User: The target is a polyketide cyclase from Haloferacales, and the binder is a nanobody.

Target sequence: MVRGNVTLETDPGRIKALPDVAEQILRVYWWLRKTVFTHEKSENPYLVVEMTKGEAQEFFGGRHFEPGWEMSYSFRGEILNLRRVEWAHVPEYPDLPWWQVHIRGYRHDDPPGLELTAHFEAEPAEHPKEHLDHLGIDVPRGNAVMQRILDEAGIAYTTSPDWPDEPPVVPDETSWASDAEEDTDTGADTDPGGAEGVDVEVE

Starting nanobody: QLQLVESGGGLVQAGGSLRLSCTASGSSNVMGWFRQGPGKEREFVAVITSALGVTYYVDSVKGRFTISRDNAKNTLYLQMNSLKSEDTAVYYCAADDEDDEDGDIYWGKGTRVTVSS

Which site does the nanobody cover?

Model: It lies along a helical stretch bearing the target's Gln24, Arg27, Val28, Trp31, Lys34 and Thr35, with Lys53, Arg76 and Ile79 nearby. All structures and outcomes here are computed predictions, not measurements. Numbering is sequential along each chain and follows no antibody scheme.

User: What does arginine in place of the binder's Ser50 do?

Model: It is predicted to be harmful. Ser50 only grazes the target's Gln24, and with arginine the nanobody has no reliable placement. A long, charged side chain may be hard to accommodate there.

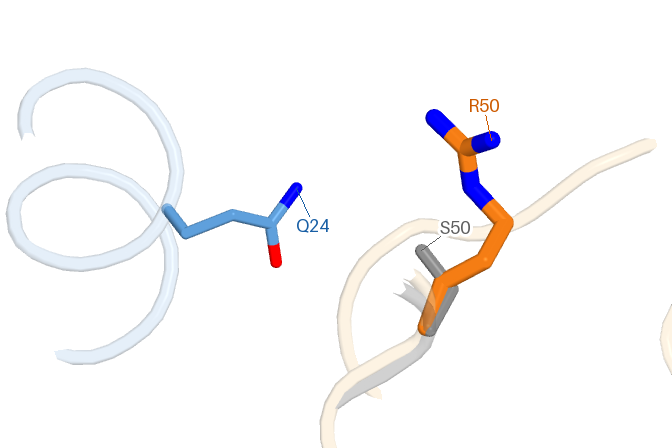
Arginine (orange) in place of Ser50 (gray), overlaid on the earlier pose, with the target's Gln24 in blue. Dashes in these pictures mark polar contacts in a single prediction; the description keeps to bonds found in a majority of the models.

User: And alanine in place of Asp104?

Model: Predicted affinity falls. Asp104 forms salt bridges with the target's Lys34 and Lys53 and rests against Ile79, whereas the alanine variant cannot be placed with confidence. In this sequence, the charge pairing probably helps anchor the binder's loop.

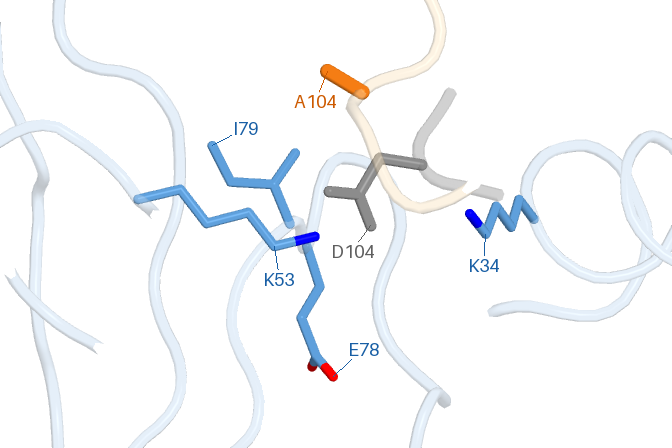
Alanine in place of Asp104, with target residues Lys34, Lys53, Glu78 and Ile79.

User: What about isoleucine in place of Val54, together with alanine in place of Glu98?

Model: The pair is a predicted loss. Val54 touches the target's Leu8, and Glu98 has a backbone hydrogen bond with the target's Arg27. The variant's position is uncertain, and neither replacement can be blamed individually.

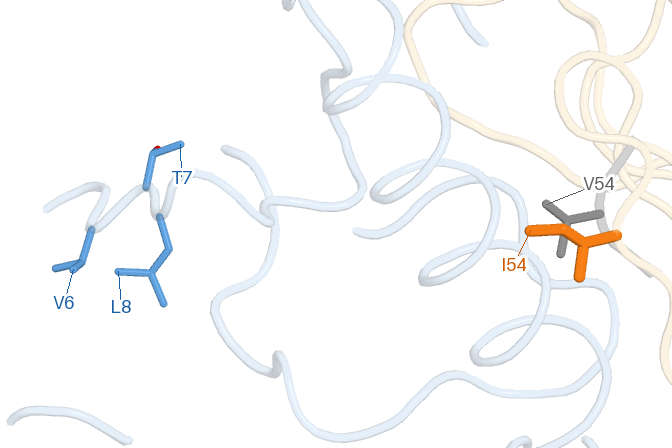
Isoleucine in place of Val54, beside the target's Val6, Thr7 and Leu8.

User: How does serine in place of Asn29 fare?

Model: It is predicted to be beneficial, and this variant becomes the parent sequence, the basis for further replacements. Asn29 hydrogen-bonds to the target's Gln24 and leans on Arg27. The smaller serine keeps only the Arg27 contact, so the contacts do not explain the gain.

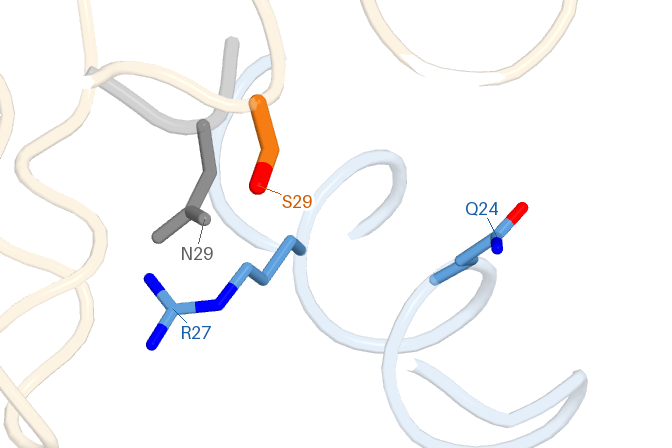
Serine in place of Asn29, with the target's Gln24 and Arg27.

User: Suppose there is phenylalanine in place of Val30 and tyrosine in place of Asp104?

Model: Predicted affinity falls sharply. Val30 sits against the target's Val28 and Trp31, while Asp104 pairs with its Lys34 and Lys53. No dependable arrangement emerges for the variant. Crowding by the rings or loss of the charge could be responsible, but the effects cannot be separated.

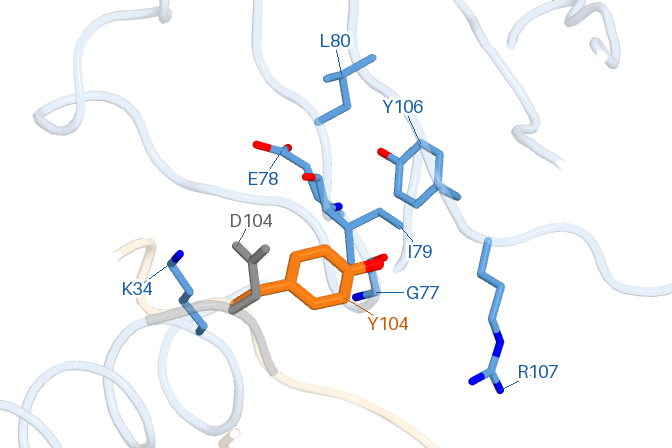
Tyrosine in place of Asp104, overlaid on the earlier pose near target residues including Lys34, Ile79 and Arg107.

User: What happens with histidine in place of Ala51 and glutamate in place of Asp104?

Model: That combination is computed to be unfavorable. His51 presses against the target's Gln24, which alanine only brushes. Glu104 stays against the target's Ile79 but pairs with Arg107 instead of Lys34 and Lys53. The nanobody shifts, its Ser29 leaving the target's Arg27 and its Arg42 leaving the target's Glu40 and Arg76. These losses may outweigh the new contacts.

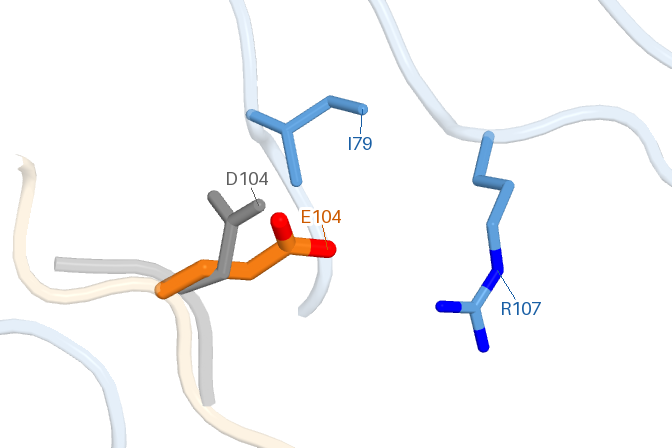
Glutamate in place of Asp104 near the target's Ile79 and Arg107, with the old binder overlaid on the new pose.

User: What does alanine in place of Asp104 do now that the parent sequence has Ser29?

Model: It is predicted to be strongly deleterious. Alanine cannot make the salt bridges to the target's Lys34 and Lys53, and the complex is again poorly defined. Ser29 does not appear to make the acid dispensable.

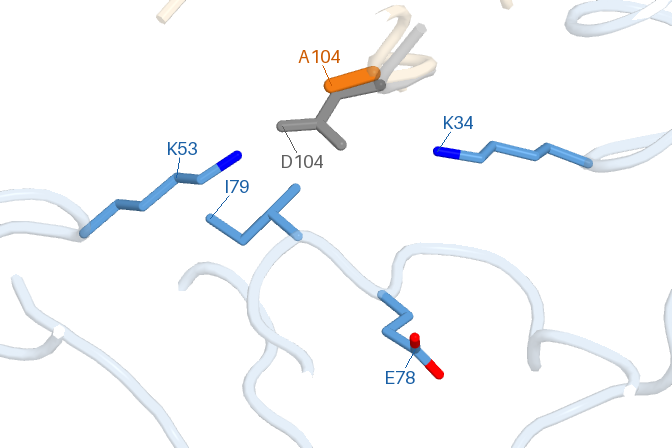
Alanine in place of Asp104, overlaid on the earlier pose with the target's Lys34, Lys53, Glu78 and Ile79.

User: And leucine in place of Ile105?

Model: This is a large predicted loss. Ile105 nestles among the target's Trp31, Lys34 and Thr35, and the leucine variant finds no convincing fit. Leucine has the same size and similar hydrophobicity but branches farther from the backbone, which suggests that shape matters here.

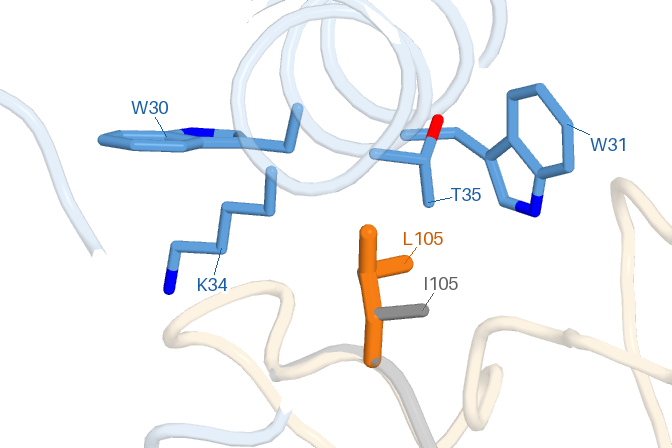
Leucine in place of Ile105, superimposed on the earlier pose with the target's Trp30, Trp31, Lys34 and Thr35.

User: What about serine in place of Ile105?

Model: Predicted affinity drops steeply, and the nanobody's placement is unresolved. Small, polar serine probably cannot cover the surface that isoleucine buries on the target's Trp31, Lys34 and Thr35.

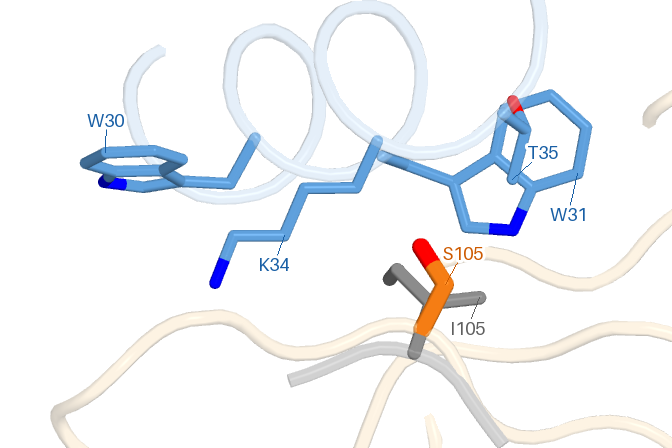
Serine in place of Ile105, superimposed on the earlier pose with the target's Trp30, Trp31, Lys34 and Thr35.

User: How does histidine in place of Gly103 fare alongside alanine in place of Asp104?

Model: Together they are predicted to be helpful, and both enter the parent sequence. His103 keeps glycine's backbone hydrogen bond to the target's Lys34. Ala104 gives up the salt bridges but still touches the target's Ile79. The nanobody shifts: its Asp100 gains a salt bridge with the target's Lys53, and its Asp102 lies against and hydrogen-bonds to the target's Tyr73. Meanwhile, its Arg42 loses the target's Glu40 and Arg76.

Since Ala104 alone is a large predicted loss in the same parent sequence, histidine makes the difference, perhaps by favoring a loop shape in which neighboring acids take over. Its effect without Ala104 is unknown.

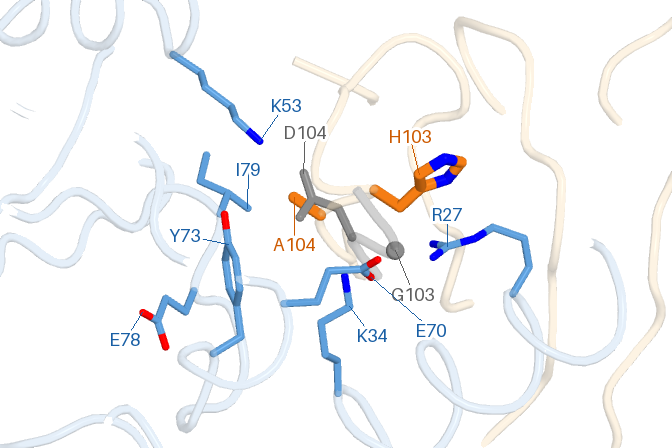
Histidine in place of Gly103 and alanine in place of Asp104, with target residues including Lys34, Lys53, Tyr73 and Ile79.

User: What comes of asparagine in place of both Gly53 and Asp96?

Model: The variant is predicted to be deleterious. Binder position 53 has no stable target contact with either residue. Asp96 skims the target's Arg27 and Trp31, and Asn96 skims only Trp31. The binder's Val54 gains contact with the target's Gln24, while its Val30 loses the target's Val28. Removing a negative charge near Arg27 may contribute, though neither replacement is seen alone.

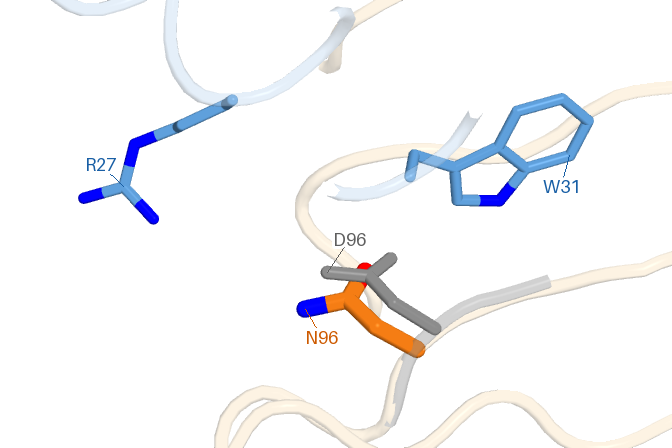
Asparagine in place of Asp96, with the target's Arg27 and Trp31.

User: And serine in place of His103?

Model: That is computed to be unfavorable. Serine retains the backbone hydrogen bond to the target's Lys34 and adds contact with Trp30, while the binder's Gln1 reaches the target's Lys53. These contacts do not account for the loss, though the backbone bond alone seems not to be all that histidine offers.

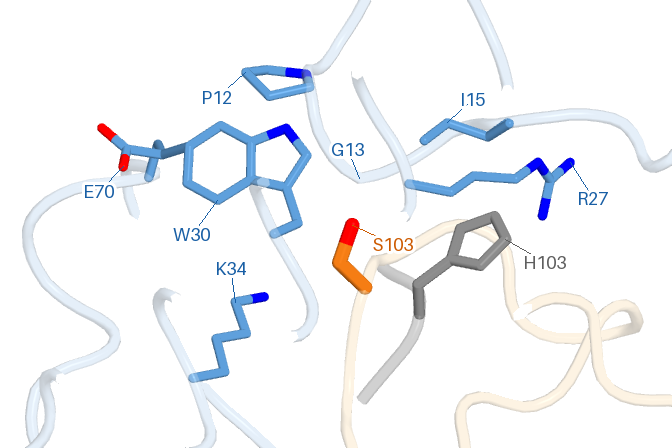
Serine in place of His103, with target residues including Arg27, Trp30, Lys34 and Glu70.

User: What does tyrosine in place of Ile105 do?

Model: It is predicted to be very harmful, leaving no trustworthy model of the complex. The ring is probably too bulky for the space isoleucine fills among the target's Trp31, Lys34 and Thr35.

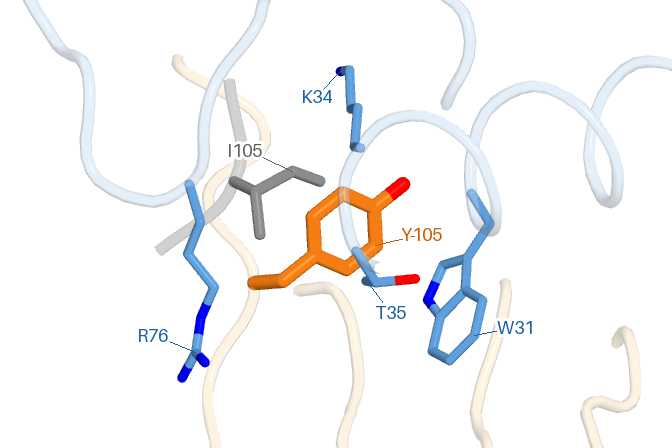
Tyrosine in place of Ile105, with the target's Trp31, Lys34, Thr35 and Arg76.

User: And tyrosine in place of His103?

Model: It is predicted to be about neutral, so the parent sequence keeps histidine. Tyrosine preserves the backbone hydrogen bond to the target's Lys34, lies against Glu23, Arg27 and Trp30, and hydrogen-bonds to Glu23. The binder's Tyr106 also gains a hydrogen bond to the target's Lys53. Either polar ring seems to suit this position, and the added contacts bring no clear advantage.

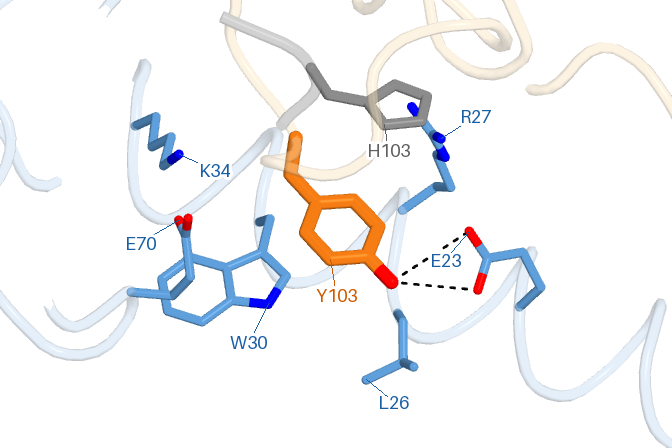
Tyrosine in place of His103, with target residues including Glu23, Arg27, Trp30 and Lys34.

User: What about leucine in place of Glu98?

Model: Predicted affinity rises, and Leu98 joins the parent sequence. By this stage Glu98 has no lasting target contact, whereas leucine rests against the target's Arg27. The binder's Thr49 also meets the target's Gln24, to which its Ala51 gains a backbone hydrogen bond. Arginine has a hydrocarbon stem below its charged tip, so a nonpolar neighbor may serve better than an acid that does not pair with it.

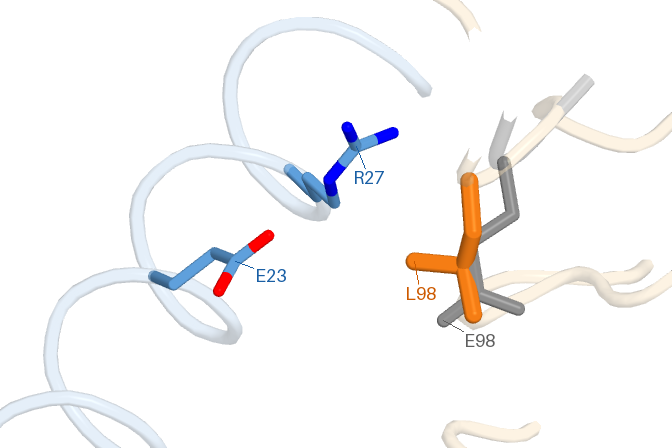
Leucine in place of Glu98, with the target's Glu23 and Arg27.

User: How does glutamate in place of Ile105 fare?

Model: The result is a large predicted loss. Isoleucine's fit against the target's Trp31, Lys34 and Thr35 gives way to an ill-defined complex. Burying a carboxylate there is probably costly, even beside a lysine.

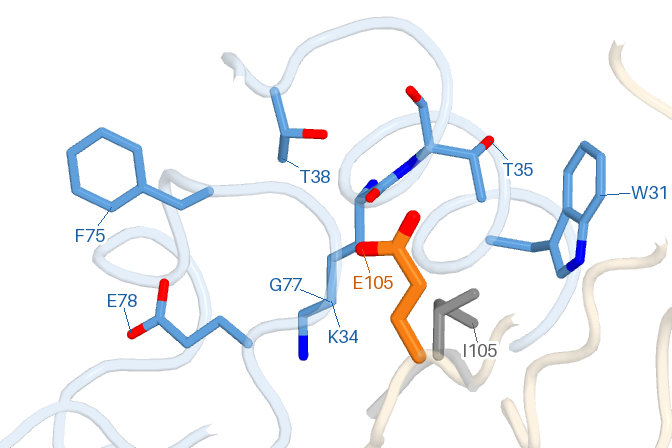
Glutamate in place of Ile105, overlaid on the earlier pose near target residues including Trp31, Lys34 and Thr35.

User: Which design is best overall?

Model: It is the one carrying Ser29, Leu98, His103 and Ala104, a large predicted gain over the start, with a confidently modelled interface.

Final sequence: QLQLVESGGGLVQAGGSLRLSCTASGSSSVMGWFRQGPGKEREFVAVITSALGVTYYVDSVKGRFTISRDNAKNTLYLQMNSLKSEDTAVYYCAADDLDDEDHAIYWGKGTRVTVSS

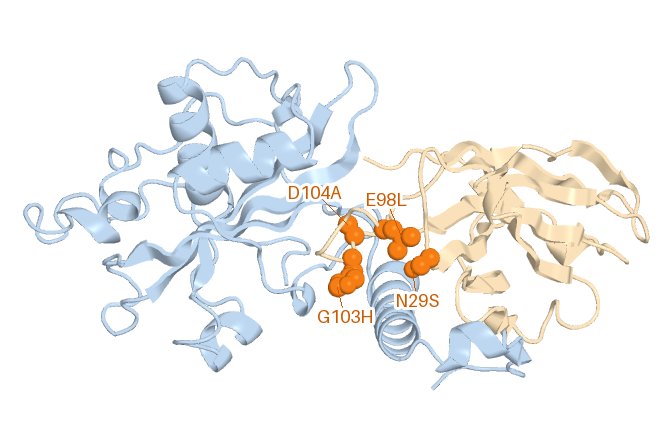
The final complex, with the target pale blue, the binder pale orange and side chains that differ from the start as orange spheres.

User: What does this target want from a binder?

Model: The predictions favor a nonpolar core around the target's Trp31, supplied by the binder's Val30, Phe34, Phe44, Val47, Ala94 and Ile105, with Trp107 beside the target's Thr35 and Arg76. Most of these roles rest on modelled contacts alone, but position 105 clearly prefers isoleucine over leucine, serine, tyrosine and glutamate.

Around that core, they favor leucine at binder position 98 against the target's Arg27, serine over asparagine at 29, and a polar ring at 103. In the final design, His103 lies against the target's Arg27 and Trp30 and hydrogen-bonds to Glu70. Binder acids complement the site's positive charges, with Asp96 pairing with the target's Arg27, and Asp100 and Asp102 with its Lys53.

The predictions argue against replacing the binder's Ile105, putting arginine at 50 or shrinking His103 to serine. They also disfavor removing Asp104 on its own: alanine there is part of a predicted gain only when position 103 changes too, so these neighbors are best judged together.